# Nanobody mutations at the surface of a KfrA domain protein

The target is the KfrA N-terminal DNA-binding domain-containing protein of Noviherbaspirillum pedocola.

Target sequence: MDAATRAKRANIKKPTSMEDALMNRRRLQDMMEGAVLSDVQAACLLMEESGRPCGVRTLQHWLKGDASKVSNRCPDWAVLALEQGLKKRLPS

Starting nanobody, numbered sequentially along the chain: QVQLVESGGGLVQPGGRLRLSCAASGFSFYNFRMQWYRQSPGTERELVAAISSSGGSTDYGDSVKGRFTISRDNAKTTVYLEMNSLKPEDTATYYCSALFGITEYWGRGTQVTVSS

The two are predicted to dock like this:
């Protein structure tokens, strides 16, 4: 494998690791607790902020599911979207 | 402006007790997870204790479990660290930290020295 190919492979974005997913889970839980959000309210806010589908079951898998399964891993975008949505709703 | 001001540090003998306080202002304290970190020269900053926004969940570093207690008073926008049975290895600068999502605020730290 030549250096150019190695450089391209080094720039490929990695899927969320289990460690990052568990950190993201903690961040979602903390924000939801502080803002007193139900799972339904959080999923709605995520969908409004990101423009991406986010069902309640998807969110629940991110919060409670087996993080060894990639489909249960909370992505970075969800943390950012929830924080952004909450900042718009909470007084500064 | 956001402020986290730690106090209560000092010099204490092994086996002694100290209570640290962190007075917070300039942000919605009740939404934030509050944390205490510590750092000794030549080491990386390590988590000592954390408390959820509601106060319902706490977490502790292994070396301090059973000896340190974190608590918060949302009415006073203050977080506390009660330190008992202090050991020389607890000597460090202790930092208060506030976390909401990826937003993180830090205090300037307070020195705790445990020495004969």
């Amino acid at each position: 494998m030549d250096a150019a190919t190695r450089a391209k492979r080094a720039n490929i974005k990695k899927p969320t690791s289990m460690e990052d997913a568990l950190m993201n889970r903690r961040r979602l839980q903390d924000m939801m607790e502080g803002a007193v959000l139900s799972d339904v309210q959080a999923a709605c806010l995520l969908m409004e902020e990101s423009g991406r589908p986010c069902g309640v079951r998807t969110l629940q898998h991110w919060l409670k599911g087996d993080a060894s399964k990639v489909s249960n891993r909370c992505p970075d975008w969800a943390v950012l979207a929830l924080e952004q949505g909450l900042k718009k709703r909470l007084p500064s | 402006q956001v402020q986290l001001v730690e106090s209560g540090g000092g010099l204490v003998q092994p086996g002694g007790r100290l209570r640290l306080s962190c007075a917070a202002s300039g942000f919605s304290f009740y939404n934030f997870r509050m944390q205490w970190y510590r750092q000794s020269p030549g080491t990386e900053r390590e988590l000592v204790a954390a408390i959820s926004s509601s106060g319902g969940s706490t977490d502790y570093g292994d070396s301090v479990k059973g000896r340190f207690t974190i608590s918060r008073d949302n009415a006073k926008t203050t977080v506390y660290l009660e330190m008992n049975s202090l050991k020389p290895e607890d000597t460090a600068t202790y930092y208060c930290s506030a976390l909401f999502g990826i937003t993180e605020y830090w205090g300037r730290g307070t020195q705790v020295t445990v020495s004969s």

All structures and binding effects described here are computed predictions, and none has been measured.

## Contacts across the three CDR loops

The first mutant, G56S in CDR2, leaves predicted binding essentially unchanged. Glycine makes no persistent contact, whereas serine donates a hydrogen bond to target E33. Binder S52 and S54 already bond to that glutamate, so another donor may add little. The parent sequence is retained.

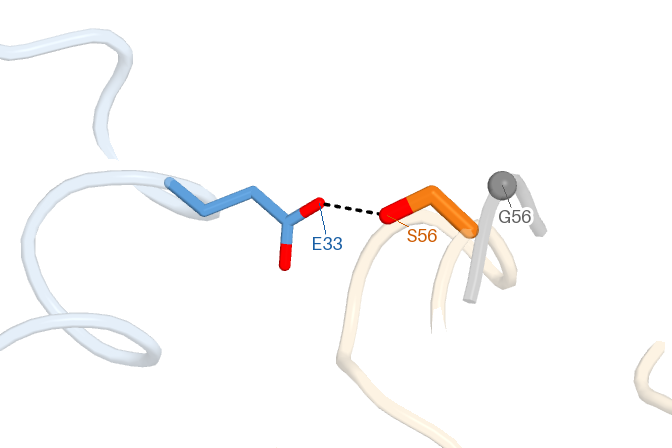
G56S beside target E33, with the old side chain in gray, the new one in orange and target residues in blue. Throughout, dashed lines are the polar contacts of just the one model drawn; the text counts only contacts that most of the models share.

R33G+G101L, in CDR1 and CDR3, gives a predicted loss. In the parent sequence, binder R33 rests against target R26 and D30, despite sharing the charge of R26, and binder G101 grazes target R27, M31, V79 and E83. The mutant cannot be placed reliably on the target. Removing the arginine's contacts and crowding position 101 are both plausible causes.

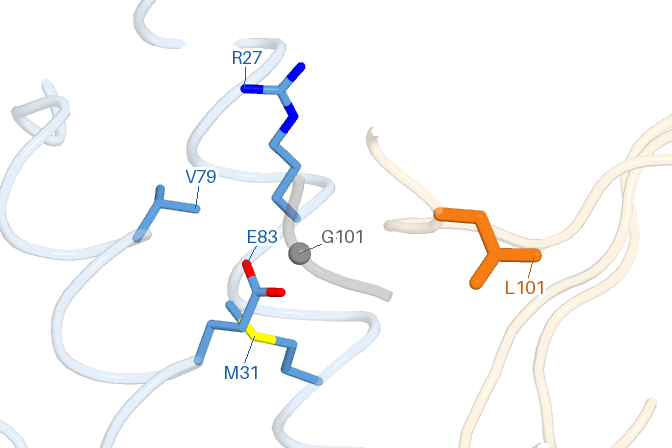
G101L, overlaid on the parent pose, with target R27, M31, V79 and E83.

A large predicted loss follows S52G+F100I, in CDR2 and CDR3. Binder S52 originally hydrogen-bonds to target E33, and binder F100 lies against target M31, E83 and L86. Glycine lacks the hydroxyl and isoleucine the flat ring, and the mutant's binding mode is uncertain. The two effects cannot be separated.

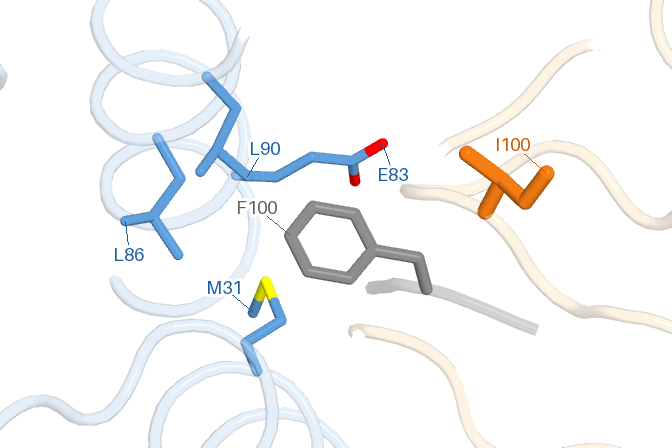
F100I, overlaid on the parent pose, with target M31, E83, L86 and L90.

G101T, in CDR3, produces a large predicted loss on its own. The glycine only brushes the target, yet with threonine no dependable complex emerges. The position may have no room for a side chain, or the loop may need backbone angles that glycine adopts most easily.

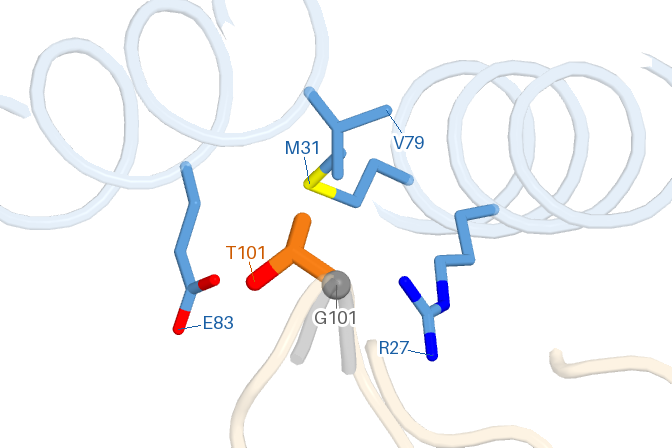
G101T, overlaid on the parent pose, with target R27, M31, V79 and E83.

The CDR1 mutation S28G is predicted to be neutral and is not carried forward. Serine hydrogen-bonds to the backbone of target P91, while glycine holds no contact and the nanobody shifts on the target. This bond, to a loop at the end of the target chain, appears dispensable.

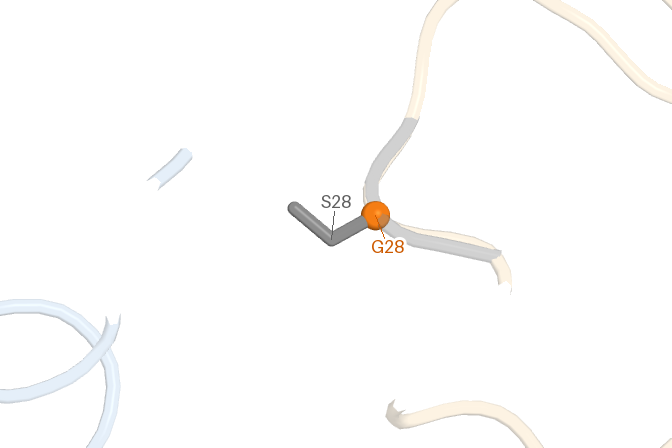
S28G, with the parent overlaid on the mutant pose and no target residue near enough to draw.

With F100W in CDR3, the result is a predicted loss. Phenylalanine nestles against target M31, L86 and E83, but the tryptophan mutant has no well-defined placement. Aromatic character alone is evidently insufficient, perhaps because the larger indole ring fits the site poorly.

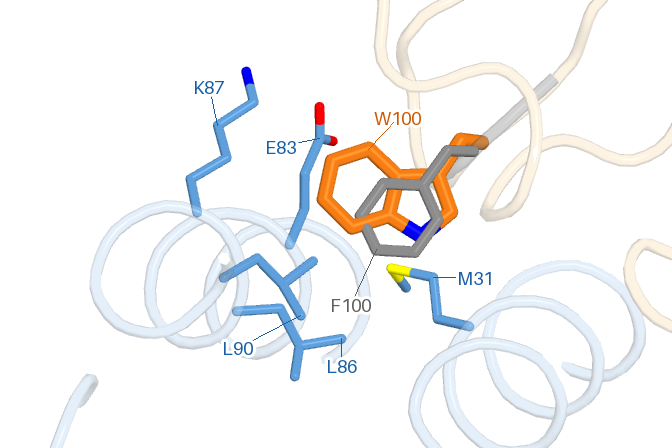
F100W among target M31, E83, L86, K87 and L90.

Y30H, in CDR1, makes no appreciable predicted difference. Tyrosine skims target G34, and histidine skims target P91 instead. Binder I102 gains contact with target V79, while hydrogen bonds from binder S28, S53 and T103 to target P91, G34 and K87, respectively, disappear. Position 30 seems peripheral, and the starting design remains the parent sequence.

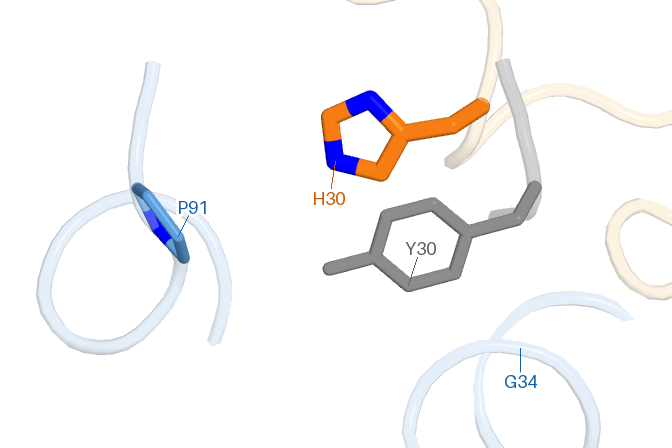
Y30H near target G34 and P91.

## CDR3 and the helical face around target R27 and E83

I102F, in CDR3, brings a large predicted gain. Isoleucine contacts target R27 and L80, and phenylalanine keeps these while extending to target D76 and V79. The backbone hydrogen bond to target E83 persists. Elsewhere, binder F100 reaches target L90, and binder R33 no longer leans on target R26. The broad ring probably covers more of the nonpolar surface formed by the valine, the leucine and the arginine's aliphatic stem. This mutant becomes the parent sequence.

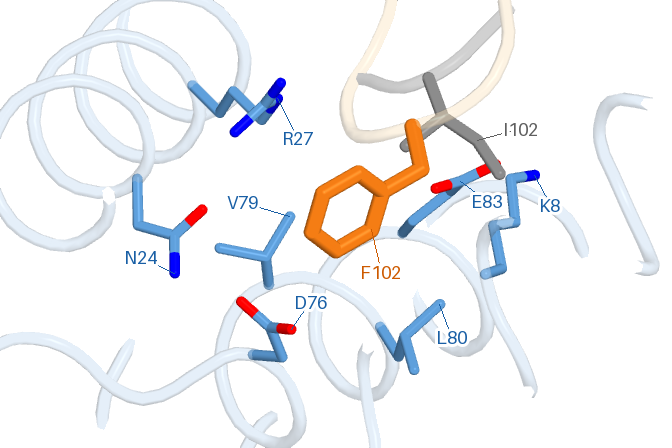
I102F with target R27, D76, V79, L80 and E83.

For S53A+F102S, in CDR2 and CDR3, the predicted loss is large. Alanine gives up the hydrogen bonds of binder S53 to target E33 and the G34 backbone, and binder S54 loses its close fit against E33. Serine at 102 keeps the backbone bond to target E83 and adds another, but surrenders all the ring's packing. That exposed surface is a likely cause, although S53A may contribute.

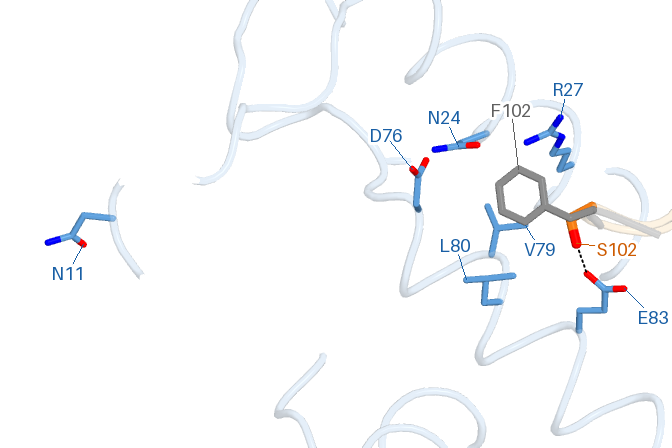
F102S with target R27, D76, V79, L80 and E83.

Y30F+F102R, in CDR1 and CDR3, incurs a large predicted loss. Position 30 loses only a glancing contact with target P91. Arginine at 102 still lies along target R27, V79 and L80, keeps the backbone bond to E83 and forms a salt bridge with D76. It also brings a positive charge close to target R27. Repulsion and the cost of burying that charge may outweigh the salt bridge, though the mutation is not tested alone.

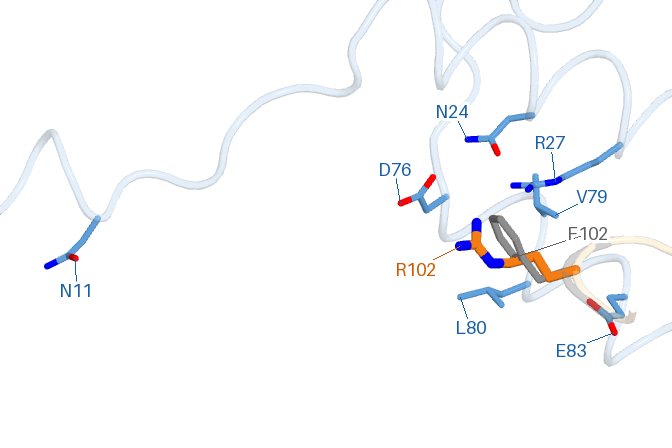
F102R with target R27, D76, V79, L80 and E83.

The CDR3 mutation T103Q leads to a large predicted loss. Threonine hydrogen-bonds to both target E83 and K87, whereas glutamine bonds to and rests against E83 alone. Binder F100 also loses contact with target K87 and L90. The short hydroxyl side chain, able to donate and accept, may bridge the opposite charges and so steady the neighboring ring.

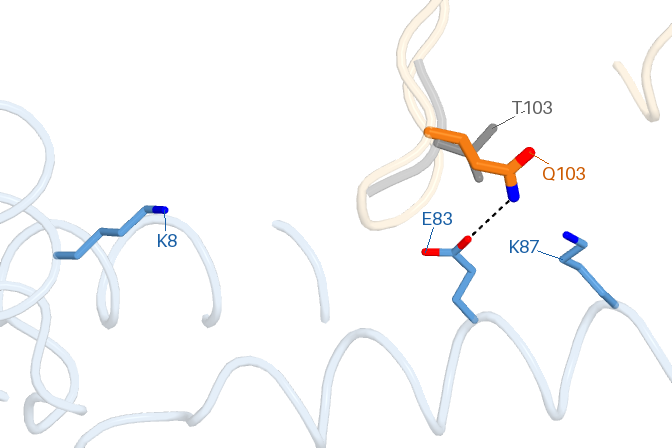
T103Q with target K8, E83 and K87.

G101Y, also in CDR3, results in a large predicted loss. In the current parent sequence, the glycine backbone hydrogen-bonds to target R27, and with tyrosine the complex becomes uncertain. A backbone lying this close to the target plausibly leaves no space for a ring.

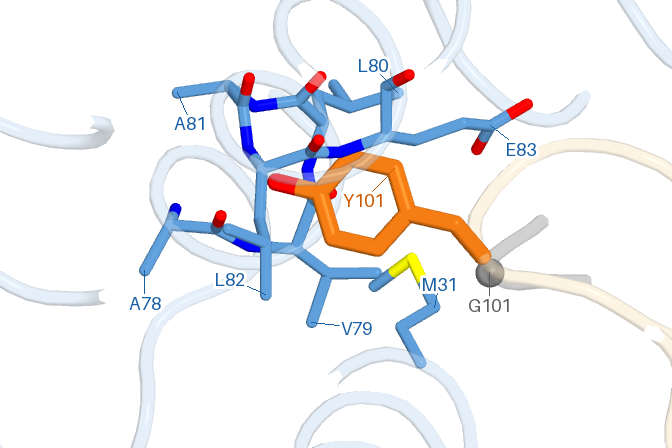
G101Y, overlaid on the parent pose, with target M31, V79, L80 and E83.

Combining CDR1 and CDR3 mutations in G26Y+F100K gives a large predicted loss. Binder G26 has no lasting contact, while binder F100 sits among target M31, E83, L86, K87 and L90. No reliable arrangement is found for the mutant. Lysine would put a charge into a largely nonpolar site beside target K87, but an effect of G26Y cannot be excluded.

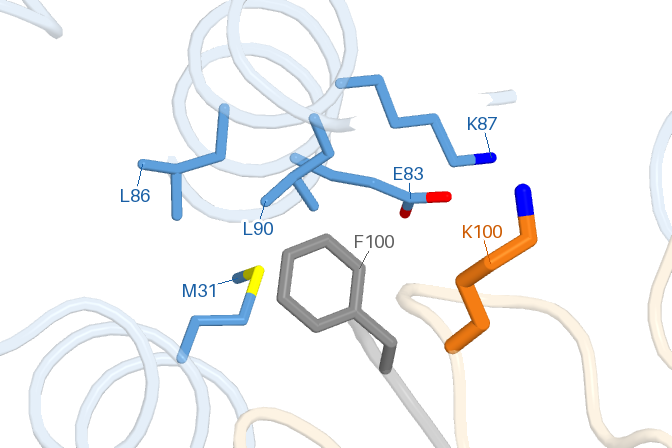
F100K, overlaid on the parent pose, with target M31, E83, L86, K87 and L90.

## CDR2 and the surface around target E33

S28V+S54R, in CDR1 and CDR2, yields a predicted gain. Valine trades the hydrogen bond to target P91 for a light touch. Where binder S54 engages only target E33, arginine stretches across E33, G34 and V36, hydrogen-bonding to the backbone of E33 and G34 and, through its own backbone, to E33. Binder S53 and G56 gain bonds to target D30 and E33, respectively, and binder R33 regains contact with target R26. The arginine's reach over the end of this helix is the likelier explanation, though it is not isolated. Both mutations enter the parent sequence.

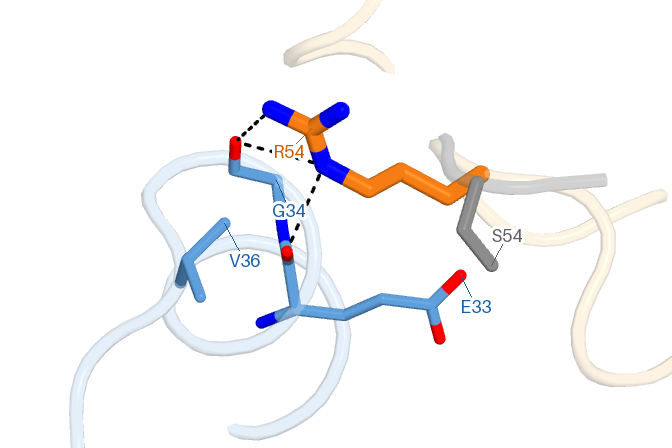
S54R with target E33, G34 and V36.

A predicted gain accompanies S53P in CDR2. Serine hydrogen-bonds to the backbone of target D30 and G34, while proline simply lies against those residues. Target G34 has no side chain, leaving a surface that a compact ring can approach closely, and proline may also stiffen the loop in a suitable shape. The mutation is carried forward.

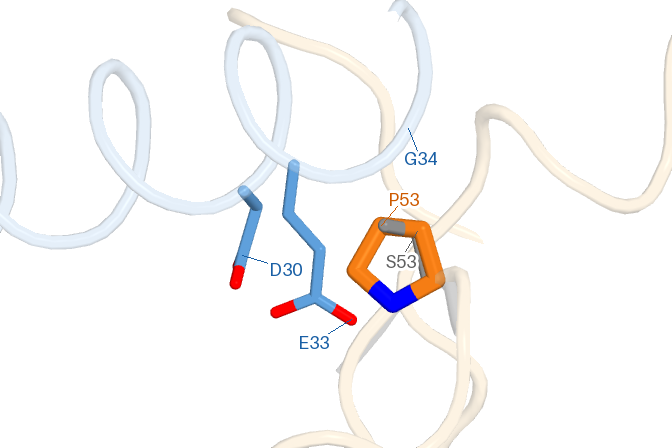
S53P with target D30, E33 and G34.

R54S+F102I restores two starting residues, in CDR2 and CDR3, and gives a predicted loss. Serine holds target E33 but no longer reaches G34 or V36, and the backbone bonds from binder G55 and G56 to E33 vanish. Phenylalanine, which in this parent sequence contacts target T5, K8, R27, D76 and V79, gives way to an isoleucine resting only on L80, with the backbone bond to E83 intact. Both patches shrink, and either may contribute.

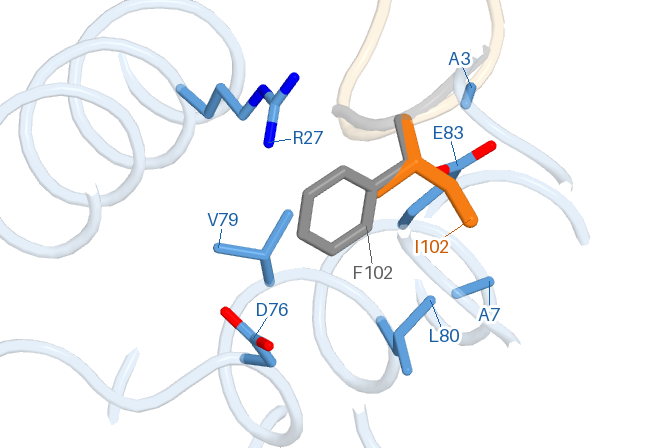
F102I with target R27, D76, V79, L80 and E83.

## CDR3 beside target M31

G101R, in CDR3, causes a large predicted loss. Glycine supplies its backbone bond to target R27, whereas the arginine mutant has no trustworthy placement. Branched, aromatic and charged replacements all fare poorly here, which suggests a constraint on space or backbone shape more than on chemistry.

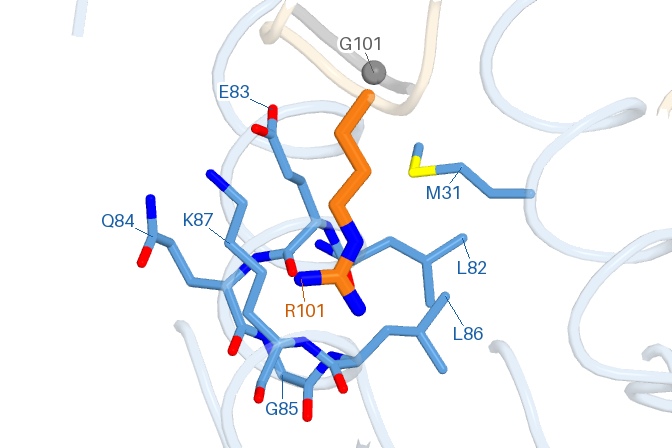
G101R, overlaid on the parent pose, with target M31, E83, L86 and K87.

At the adjacent CDR3 position, F100L carries a large predicted loss. Phenylalanine fits against target M31, E83, L86 and K87, but leucine only grazes E83. The nanobody shifts, binder R33 loses its packing and salt bridge with target D30, and binder P53 leaves target G34. Since both leucine and tryptophan are disfavored, the phenyl ring's particular size and shape seem to matter, and may help position the other loops.

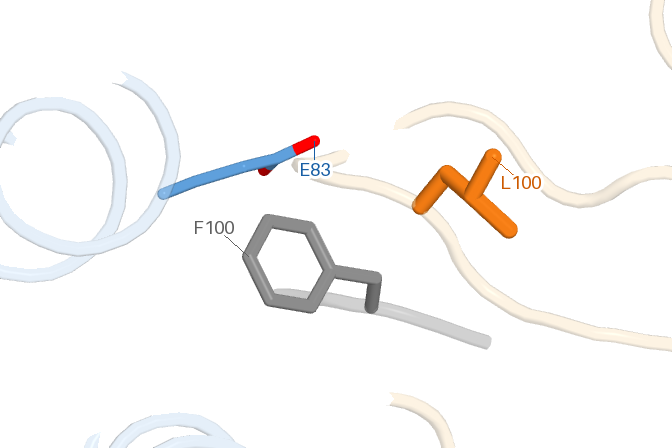
F100L beside target E83, with the parent overlaid on the mutant pose.

## The final design and the preferences of the target

The best design overall carries S28V+S53P+S54R+I102F. It shows a large predicted gain over the start, and its interface is modelled with confidence.

Final sequence: QVQLVESGGGLVQPGGRLRLSCAASGFVFYNFRMQWYRQSPGTERELVAAISPRGGSTDYGDSVKGRFTISRDNAKTTVYLEMNSLKPEDTATYYCSALFGFTEYWGRGTQVTVSS

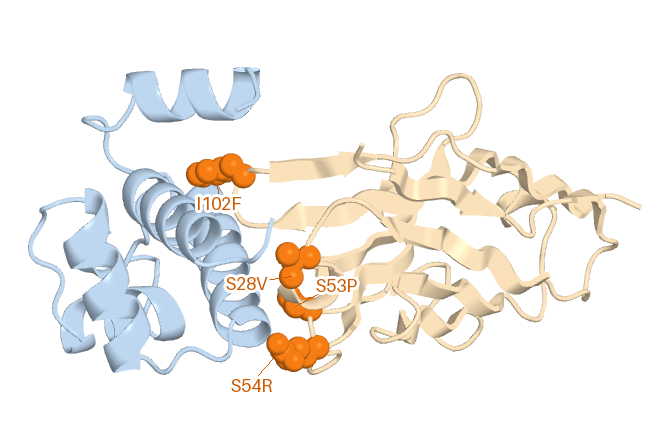
The final complex, with the target in pale blue, the binder in pale orange and the side chains that differ from the start as orange spheres.

The predictions favor a closely fitted CDR3. Binder F100 supplies a phenyl ring against target M31, E83, L86 and K87, and G101 lets the backbone approach target R27. F102 spreads a second ring across target R27, D76 and V79, while the short, polar T103 links target E83 and K87.

In CDR2, they favor proline at 53 against target D30 and G34, with binder S52 and the backbone of positions 54 to 56 bonding to target E33. A long arginine at 54 appears suitable, though its gain is shared with V28, which ends up against target L90. The final model also has salt bridges from binder R33 to target D30 and from binder D59 to target R26, whose separate value is untested. Binder positions 28, 30 and 56 tolerate the single mutations tried.

The predictions argue against adding a side chain at 101, replacing phenylalanine at 100, or lengthening 103 to glutamine. Small polar or positively charged residues at 102 also look unfavorable, although they appear only in double mutants. On this target, an extra hydrogen bond or salt bridge is not expected to make up for the loss of a well-fitted ring.